# Nanobody design against a saurian B30.2/SPRY domain

The target was a B30.2/SPRY domain-containing protein from Sauria: MLSCTLALSAFTNSAVLCQLNVTLDPDTAHPELVLSEDRKSVREGDTHTRQHLPDNPERFDSDLCVLGCEGFTSGRHCWEVEVGGGESWAVGAARESVGRKGRISRSPEGGIWAVQCWWGGQFRALTDPEAPLPLPRIPSRIRVCLDCDRGQVTFIDAGDETSIFTFPPGPIPGERIRPWLWVGSGAQLILCP

The starting nanobody (VHH), numbered sequentially like the target, was: EVQLVESGGGLVQAGGSLRLSCAASGRTDEIVVQGWFRQAPGKERTFVARINVRDGDTYYADSVKGRFTISRDNAKNTVYLQMNSLKPEDTAIYYCAAVYDEYNRSDLSYWGQGTQVTVSS

Computed backbone of the complex, before any changes:
Amino acid sequence: MLSCTLALSAFTNSAVLCQLNVTLDPDTAHPELVLSEDRKSVREGDTHTRQHLPDNPERFDSDLCVLGCEGFTSGRHCWEVEVGGGESWAVGAARESVGRKGRISRSPEGGIWAVQCWWGGQFRALTDPEAPLPLPRIPSRIRVCLDCDRGQVTFIDAGDETSIFTFPPGPIPGERIRPWLWVGSGAQLILCP
Amino acid sequence: EVQLVESGGGLVQAGGSLRLSCAASGRTDEIVVQGWFRQAPGKERTFVARINVRDGDTYYADSVKGRFTISRDNAKNTVYLQMNSLKPEDTAIYYCAAVYDEYNRSDLSYWGQGTQVTVSS
């Protein structure tokens, strides 16, 4: 009885570690981005159509980015992003204080920890300088795991549970860290339940 | 900004060849990467090939590797796509694209209007 219960608890704890219900924050979304009604998916909208949205301080106005609503200051948290289409996207985490206006630095120095897919299925970590990741195929579902206490962000292929990339541990400022998505032409990203 | 105009599309039989051109005008001296994409009827636009205009490095989609060659004439600000051994599945509208920033990190991609390529069996 005890051995069976412990095995189930260990298995359940491992599975639950990655179960966060994250939604996208429309107040942060670049005007060219279109969010679904349930705030789970984002794509680039029609060319030349800029939505008439408030130019609030938290909105990205140059980089095609959006933040998740949820933010974390301590502990370990995971969320999953499905690639719904396209070969121009990035997923990761960002500091609350990340720049919103003008071109931003997509690197840990700029407060962003992310991986990117770009033209031709080229996959890379957004380190400084950016590092190619020689994956055999582009992951269709990526788990982003944030350890606020260690200052570490890890990327896992959720389809086969293999590690994609882990940023070196370092000081994450004691500020809120939020999910971060970037979407280029022809791409769609979906936050998973 | 930059304007891109594609030309060279048309109808060709399977096994044949076509050469597409993409002439760039406007703010061309800051372009870092140019590429070709294609969109088959009812499908999403997909990557074909790209060239880094600074060092000439090229990259191809697996579906066209060995059959297509991307090249650039710096003096004419023109990018070419030589398409050999064409197949019916190569039928698509072909779009030229350019970016001022490698990996399009902060700027939008610039696109031409497209040129139709039709490969008959």

All structures and effects on binding were computed, and none was checked by experiment.

Mutant 1. Swapped into the starting design, V99D, S106G and S109T were predicted to impair binding. In CDR3, Val99 had packed against the target's Trp118 and Trp119, whereas Asp99 reached only Trp119. Gly106 gave up serine's contact with target Arg103, Thr109 only grazed the surface, and the binder's Leu108 left target Leu64. A charge beside the tryptophans may have been costly.

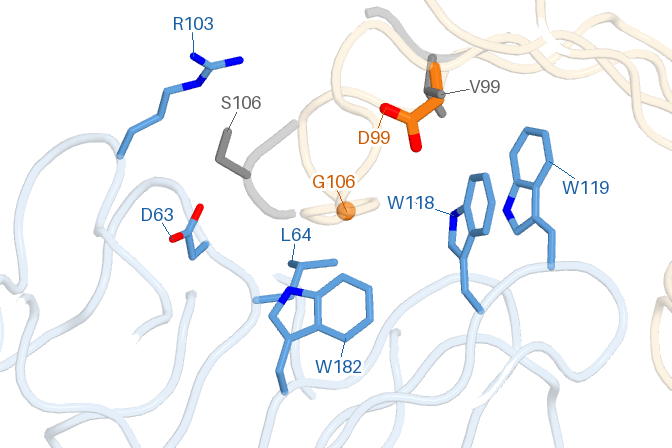
V99D and S106G near target Trp118, Trp119 and Arg103, with old side chains gray, new ones orange and target residues blue. Throughout, dashed lines are the polar contacts of just the one model drawn; some don't hold up in repeat predictions, and the text doesn't count them.

Mutant 2. Next to the starting design, the G35S, Y59R and A97I variant was predicted to bind far worse. It had no reliable placement on the target. Tyr59 in CDR2 had lain against target Gly120 and hydrogen-bonded to Gln122. Gly35 and Ala97 both bordered target Trp119, so larger side chains may have crowded that ring.

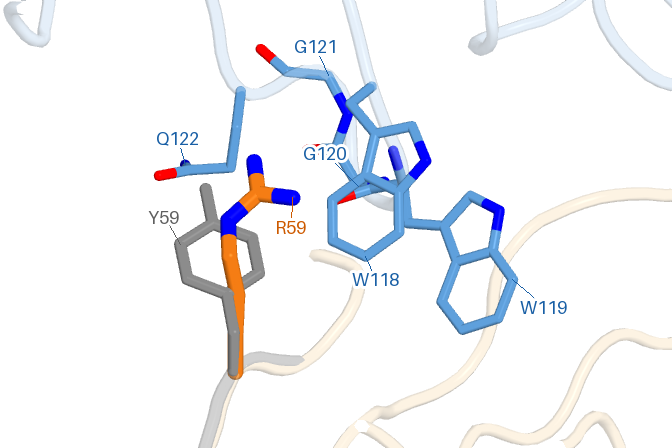
Y59R by target Gly120 and Gln122, overlaid on the earlier pose.

Mutant 3. For R50L, Y103R and N104D, the predicted verdict was a severely impaired binder. No dependable complex emerged. All three original residues had touched target Trp118. The binder's Arg50 had also hydrogen-bonded to the backbone of target Trp119, which a leucine side chain cannot do, and Tyr103 to target Gln116 and Arg124.

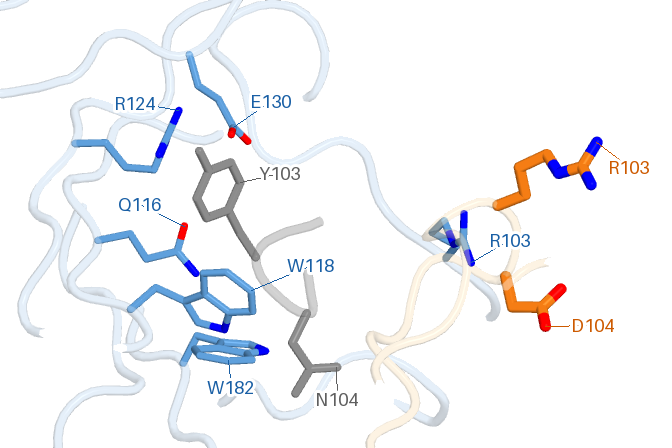
N104D and Y103R near target Trp118 and Arg124, overlaid on the earlier pose.

Mutant 4. Introducing V33G, Y103I and S109R sharply weakened predicted binding. The binding mode became uncertain. Glycine removed the CDR1 side chain that had rested on target Trp118 and Trp119, while isoleucine lacked the hydroxyl with which Tyr103 could bond to target Arg124. Ser109 had made no lasting contact.

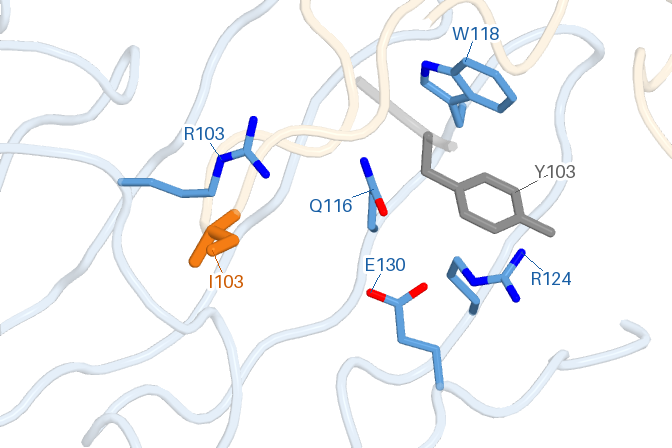
Y103I near target Trp118 and Arg124, overlaid on the earlier pose.

Mutant 5. Compared with the starting design, the G35F, R50W and L108R variant was expected to bind much less well. It found no convincing position. Large rings replaced Gly35 and Arg50, both neighbors of target Trp119, and may not have fitted there. Leu108, which had packed against target Leu64, changed too, so the cause was not isolated.

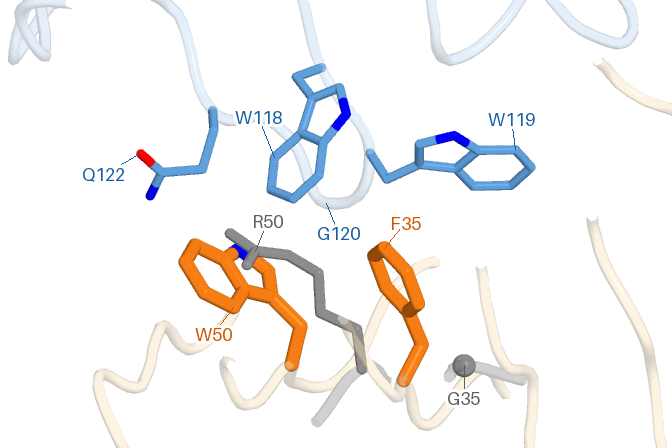
R50W and G35F beside target Trp118 and Trp119.

Mutant 6. The computed verdict on Y59V, A97M and Y103I was a much poorer binder. Its placement was unreliable. Shorter aliphatic residues replaced the tyrosines that had hydrogen-bonded to target Gln122 and Arg124, and methionine added bulk where Ala97 had met target Trp119. Either lost bonds or crowding could have been responsible.

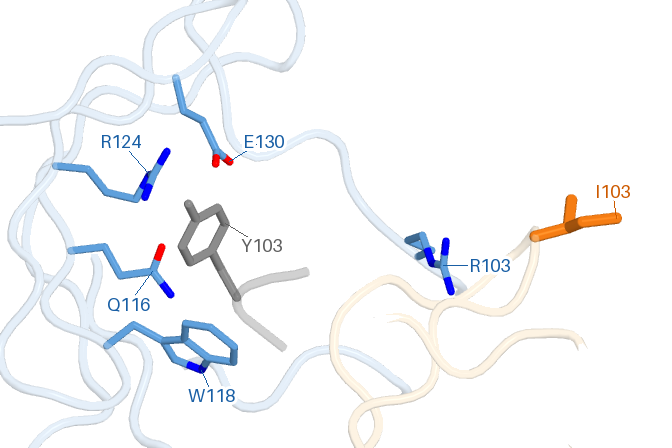
Y103I near target Gln116, Trp118 and Arg124, overlaid on the earlier pose.

Mutant 7. Placed in the starting design, V33A and D107E greatly reduced predicted binding. No trustworthy complex was obtained. Alanine offered less surface than Val33 to target Trp118 and Trp119, and Asp107 had had no stable partner. These contacts did not explain so large an effect from such mild changes.

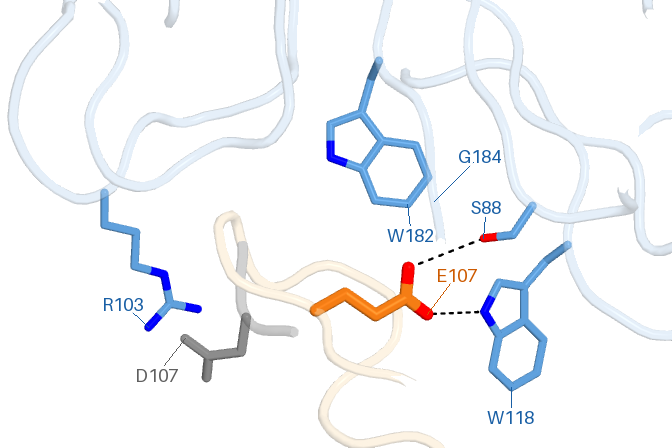
D107E near target Arg103, Trp118 and Trp182.

Mutant 8. Against the starting design, the V99D and D107E variant was modeled as binding far worse. Its position was unresolved. As in mutant 1, a carboxylate replaced the valine lying on target Trp118 and Trp119, probably a poor match for those rings. D107E had also been in mutant 7 and could have shared the blame.

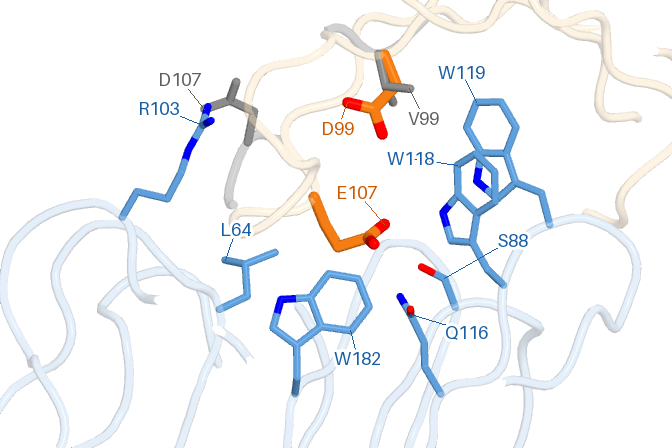
D107E and V99D near target Trp118 and Trp119, overlaid on the earlier pose.

Mutant 9. For R50K, A98G and Y103K, the prediction was an impaired binder. The nanobody shifted on the target. Lys50 kept arginine's bond to the target Trp119 backbone and added one to Gln122, but lost Trp118. Lys103 retained none of tyrosine's bonds or packing, and Leu108 left target Leu64. Gly98, like alanine, only skimmed target Trp119. Reduced coverage of Trp118 plausibly contributed.

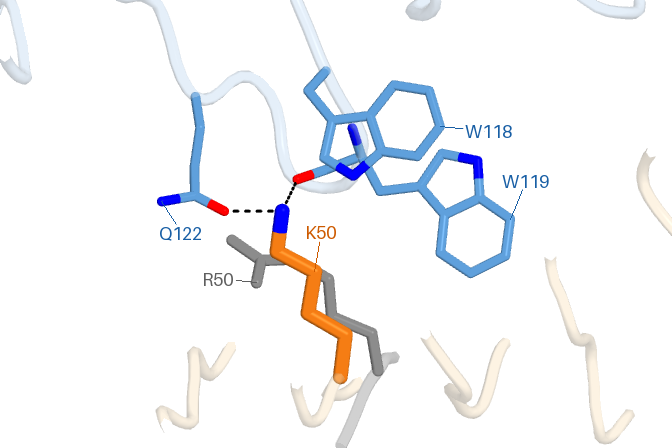
R50K with target Trp118, Trp119 and Gln122.

Mutant 10. Adding Y59M, Y103F and L108F to the starting design heavily impaired computed binding. No credible arrangement remained. Methionine and phenylalanine preserved hydrophobic bulk but dropped the tyrosine hydroxyls near target Gln122 and Arg124, suggesting that bulk was not enough. Phe108 might also have fitted poorly against target Leu64.

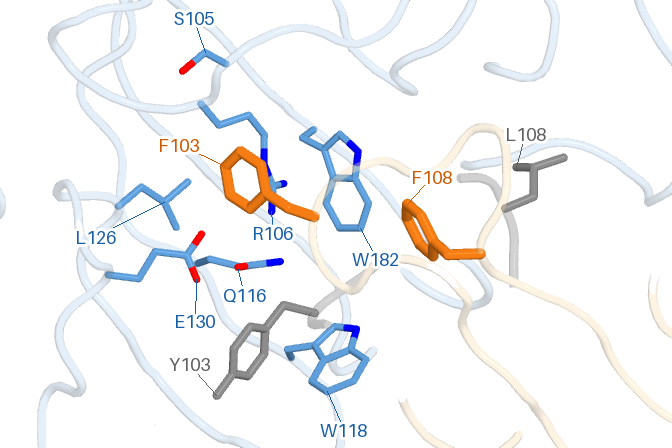
Y103F and L108F near target Trp118 and Trp182, overlaid on the earlier pose.

Mutant 11. Relative to the starting design, the N104R and S106G variant was predicted to bind much worse. It could not be placed with confidence. Asn104 had packed on target Trp118, and Ser106 on target Arg103. Extra positive charge near that arginine, or a looser loop, may have upset this arrangement of CDR3.

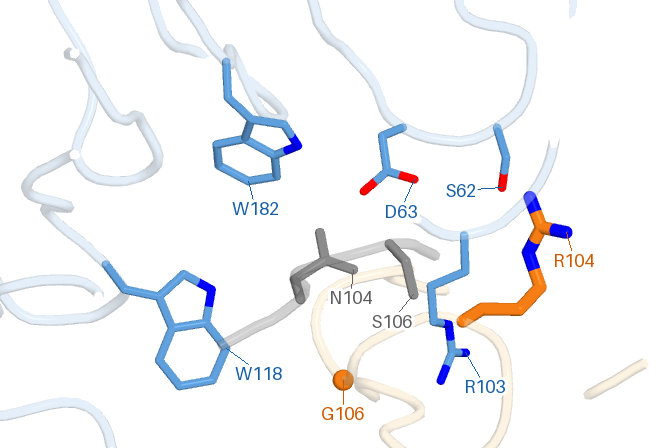
N104R and S106G near target Arg103 and Trp118, overlaid on the earlier pose.

Mutant 12. For D107E, L108R and S109T, the predicted verdict was an improved binder. Where Leu108 had packed on target Leu64, Arg108 formed a salt bridge with target Glu32, the likeliest source of the gain. Glu107 had no steady partner, and Thr109 brushed target Trp119 and Ser185. The binder's Glu102 and Asn104 made new contacts with target Trp118, although Val99 lost that ring and Tyr59 lost its bond to target Gln122. All three changes were carried forward.

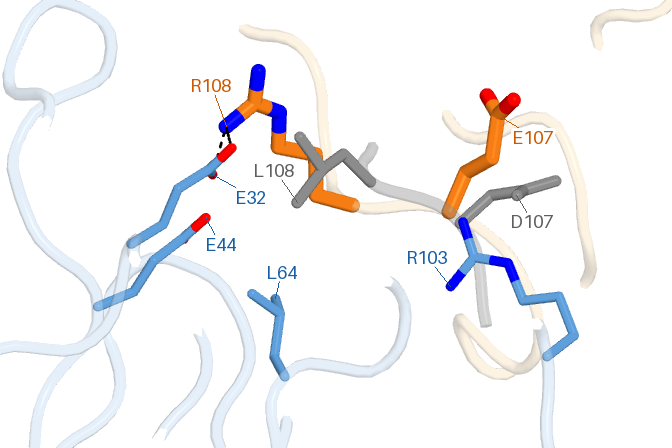
L108R and D107E near target Glu32, Leu64 and Arg103.

Mutant 13. Swapped into the best design so far, V33A and S106G boosted predicted binding. The nanobody moved. Ala33 kept target Trp118 but not Trp119, and Gly106 lay loosely by target Ser62, Asp63 and Arg103. Val99 regained target Trp118 as Glu102 and Tyr103 left it. The Asn104 backbone bonded to target Ser62, and framework Arg45 paired with target Asp46. Both changes were kept. Each had appeared in poorer mutants, so their value probably depended on the surrounding sequence.

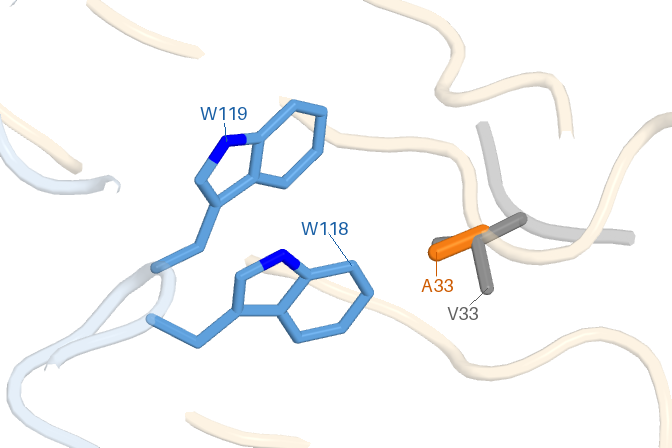
V33A beside target Trp118 and Trp119.

Mutant 14. Next to the best design so far, the A97G, Y103E and N104R variant was predicted to bind better. Tyr103 no longer had stable contacts to lose, and Glu103 sat loosely near the oppositely charged target Arg103. Arg104 preserved the backbone bond to target Ser62, while Gly97 eased away from target Trp119. Framework Phe37 and Arg45 engaged target Glu87, and Glu107 formed a salt bridge with target Arg106. These indirect gains apparently outweighed Phe47 leaving target Trp119 and Val99 leaving Trp118. All three changes were retained.

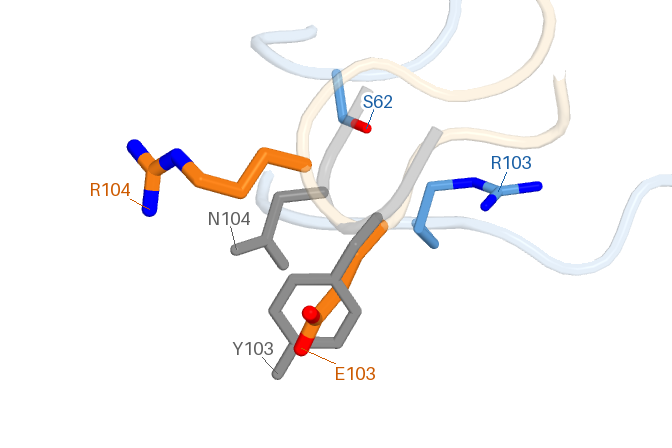
N104R and Y103E near target Ser62 and Arg103.

Mutant 15. The modeled verdict on A98M, R104Y and R108S was a weaker binder than mutant 14. Arg108 had paired with target Glu32, bonded to the Ser62 backbone and packed on Leu64; serine did none of this, which was probably the main cost. Tyr104 bonded through its backbone to target Arg50 instead of Ser62, and Met98 still only grazed target Trp119. New bonds from the binder's Glu103 to target Ser62, and Arg105 to target Glu44 and His48, did not compensate.

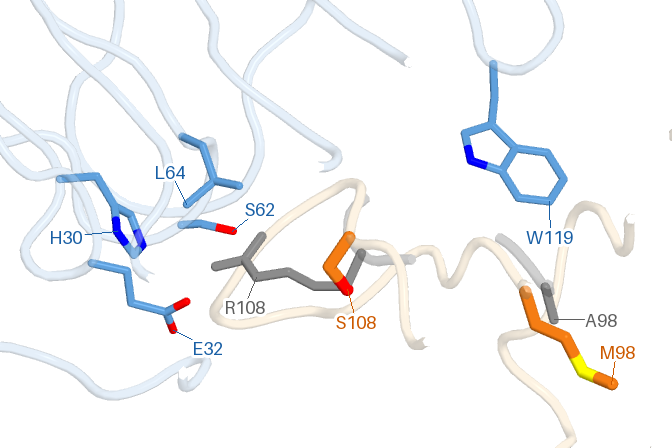
R108S and A98M with target Glu32, Ser62, Leu64 and Trp119.

Mutant 16. Put into the best design so far, G35A, R50F and R105K lowered predicted binding. Ala35 gained packing on target Trp119. Phe50 lay against target Trp118 and Gln122 but lost arginine's packing and backbone bond at Trp119. Lys105, though still positive, did not keep the salt bridge to target Glu32, and framework Arg45 and Trp111 left target Glu87. The added packing seemingly could not replace the lost polar contacts.

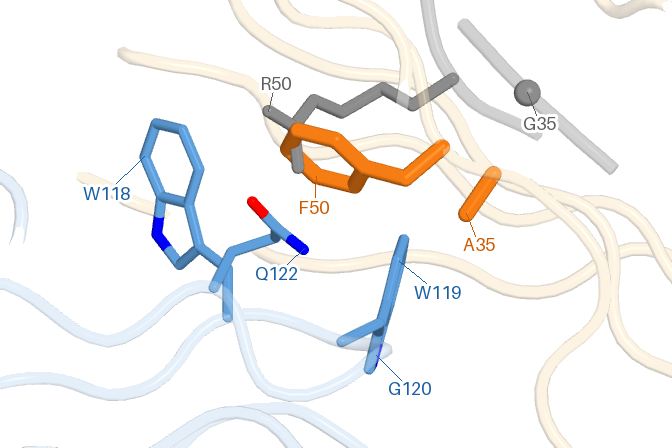
R50F and G35A with target Trp118, Trp119 and Gln122.

Mutant 17. Beside the best design so far, the Y59Q, V99I and E103D variant was expected to bind worse. Gln59 packed on target Gly120, where tyrosine had only grazed Gln122. Ile99 added target Trp118 to valine's contact with Trp119, Asp103 stayed loosely near target Arg103, and the Thr109 backbone bonded to target Ser185. However, Arg45 and Trp111 again lost target Glu87, suggesting that this framework contact mattered more than the local gains.

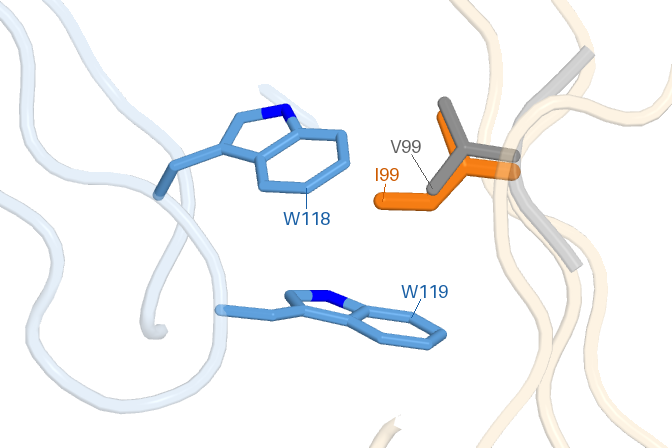
V99I against target Trp118 and Trp119.

Mutant 18. For G97F, E103D and R108L, the predicted verdict was a far weaker binder than mutant 14. No reliable complex formed. Leucine could not reproduce Arg108's salt bridge to target Glu32 or its bond to Ser62, and phenylalanine may have crowded target Trp119. The shortened Glu103 had made only slight contact with target Arg103.

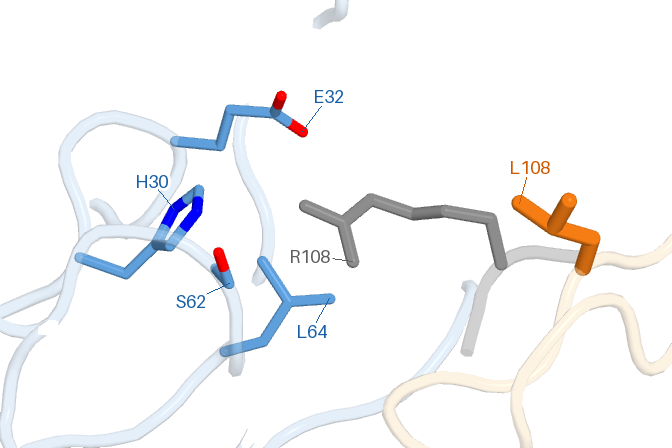
R108L near target Glu32, Ser62 and Leu64.

The best design overall was mutant 14, which carried V33A, A97G, Y103E, N104R, S106G, D107E, L108R and S109T. It had a confidently modeled interface and was predicted to bind far better than the start.

Its sequence was: EVQLVESGGGLVQAGGSLRLSCAASGRTDEIVAQGWFRQAPGKERTFVARINVRDGDTYYADSVKGRFTISRDNAKNTVYLQMNSLKPEDTAIYYCGAVYDEERRGERTYWGQGTQVTVSS

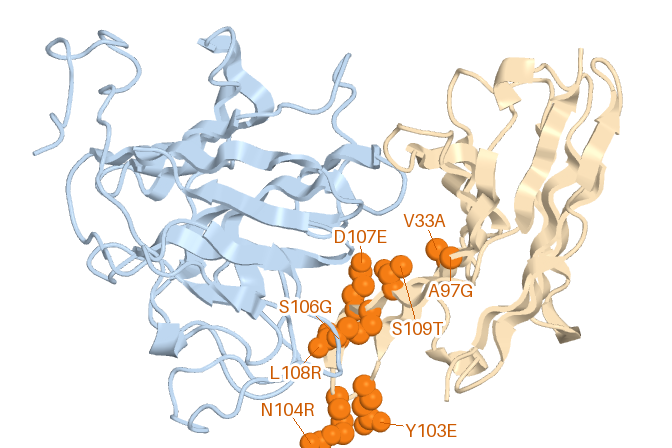
The final complex, with the target pale blue, the binder pale orange and side chains differing from the start as orange spheres.

The predictions favored a close fit around the target's Trp118 and Trp119, supplied by the binder's Ala33, Phe37, Val99, Thr109 and Trp111. Arg50 both packed there and bonded to the Trp119 backbone, and every mutant replacing it fared worse. Small residues were favored nearby, with glycine at 35 and glycine or alanine at 97.

Around that core, the predictions favored complementary charges. The binder's Arg105 and Arg108 paired with target Glu32, and Arg45 with target Glu87, while its acidic Asp101 and Glu107 paired with target Arg103 and Arg106, respectively. Position 108 suited a long, positive side chain that could also reach target Ser62 and Leu64.

The predictions argued against bulk at binder positions 35 and 97, aspartate at 99, and trading the arginine contacts for extra hydrophobic packing. Because changes always came in groups, these preferences remained inferences. Context also mattered: replacing Tyr103 accompanied a predicted gain only after its contacts had gone, and several retained changes had first appeared in much poorer mutants.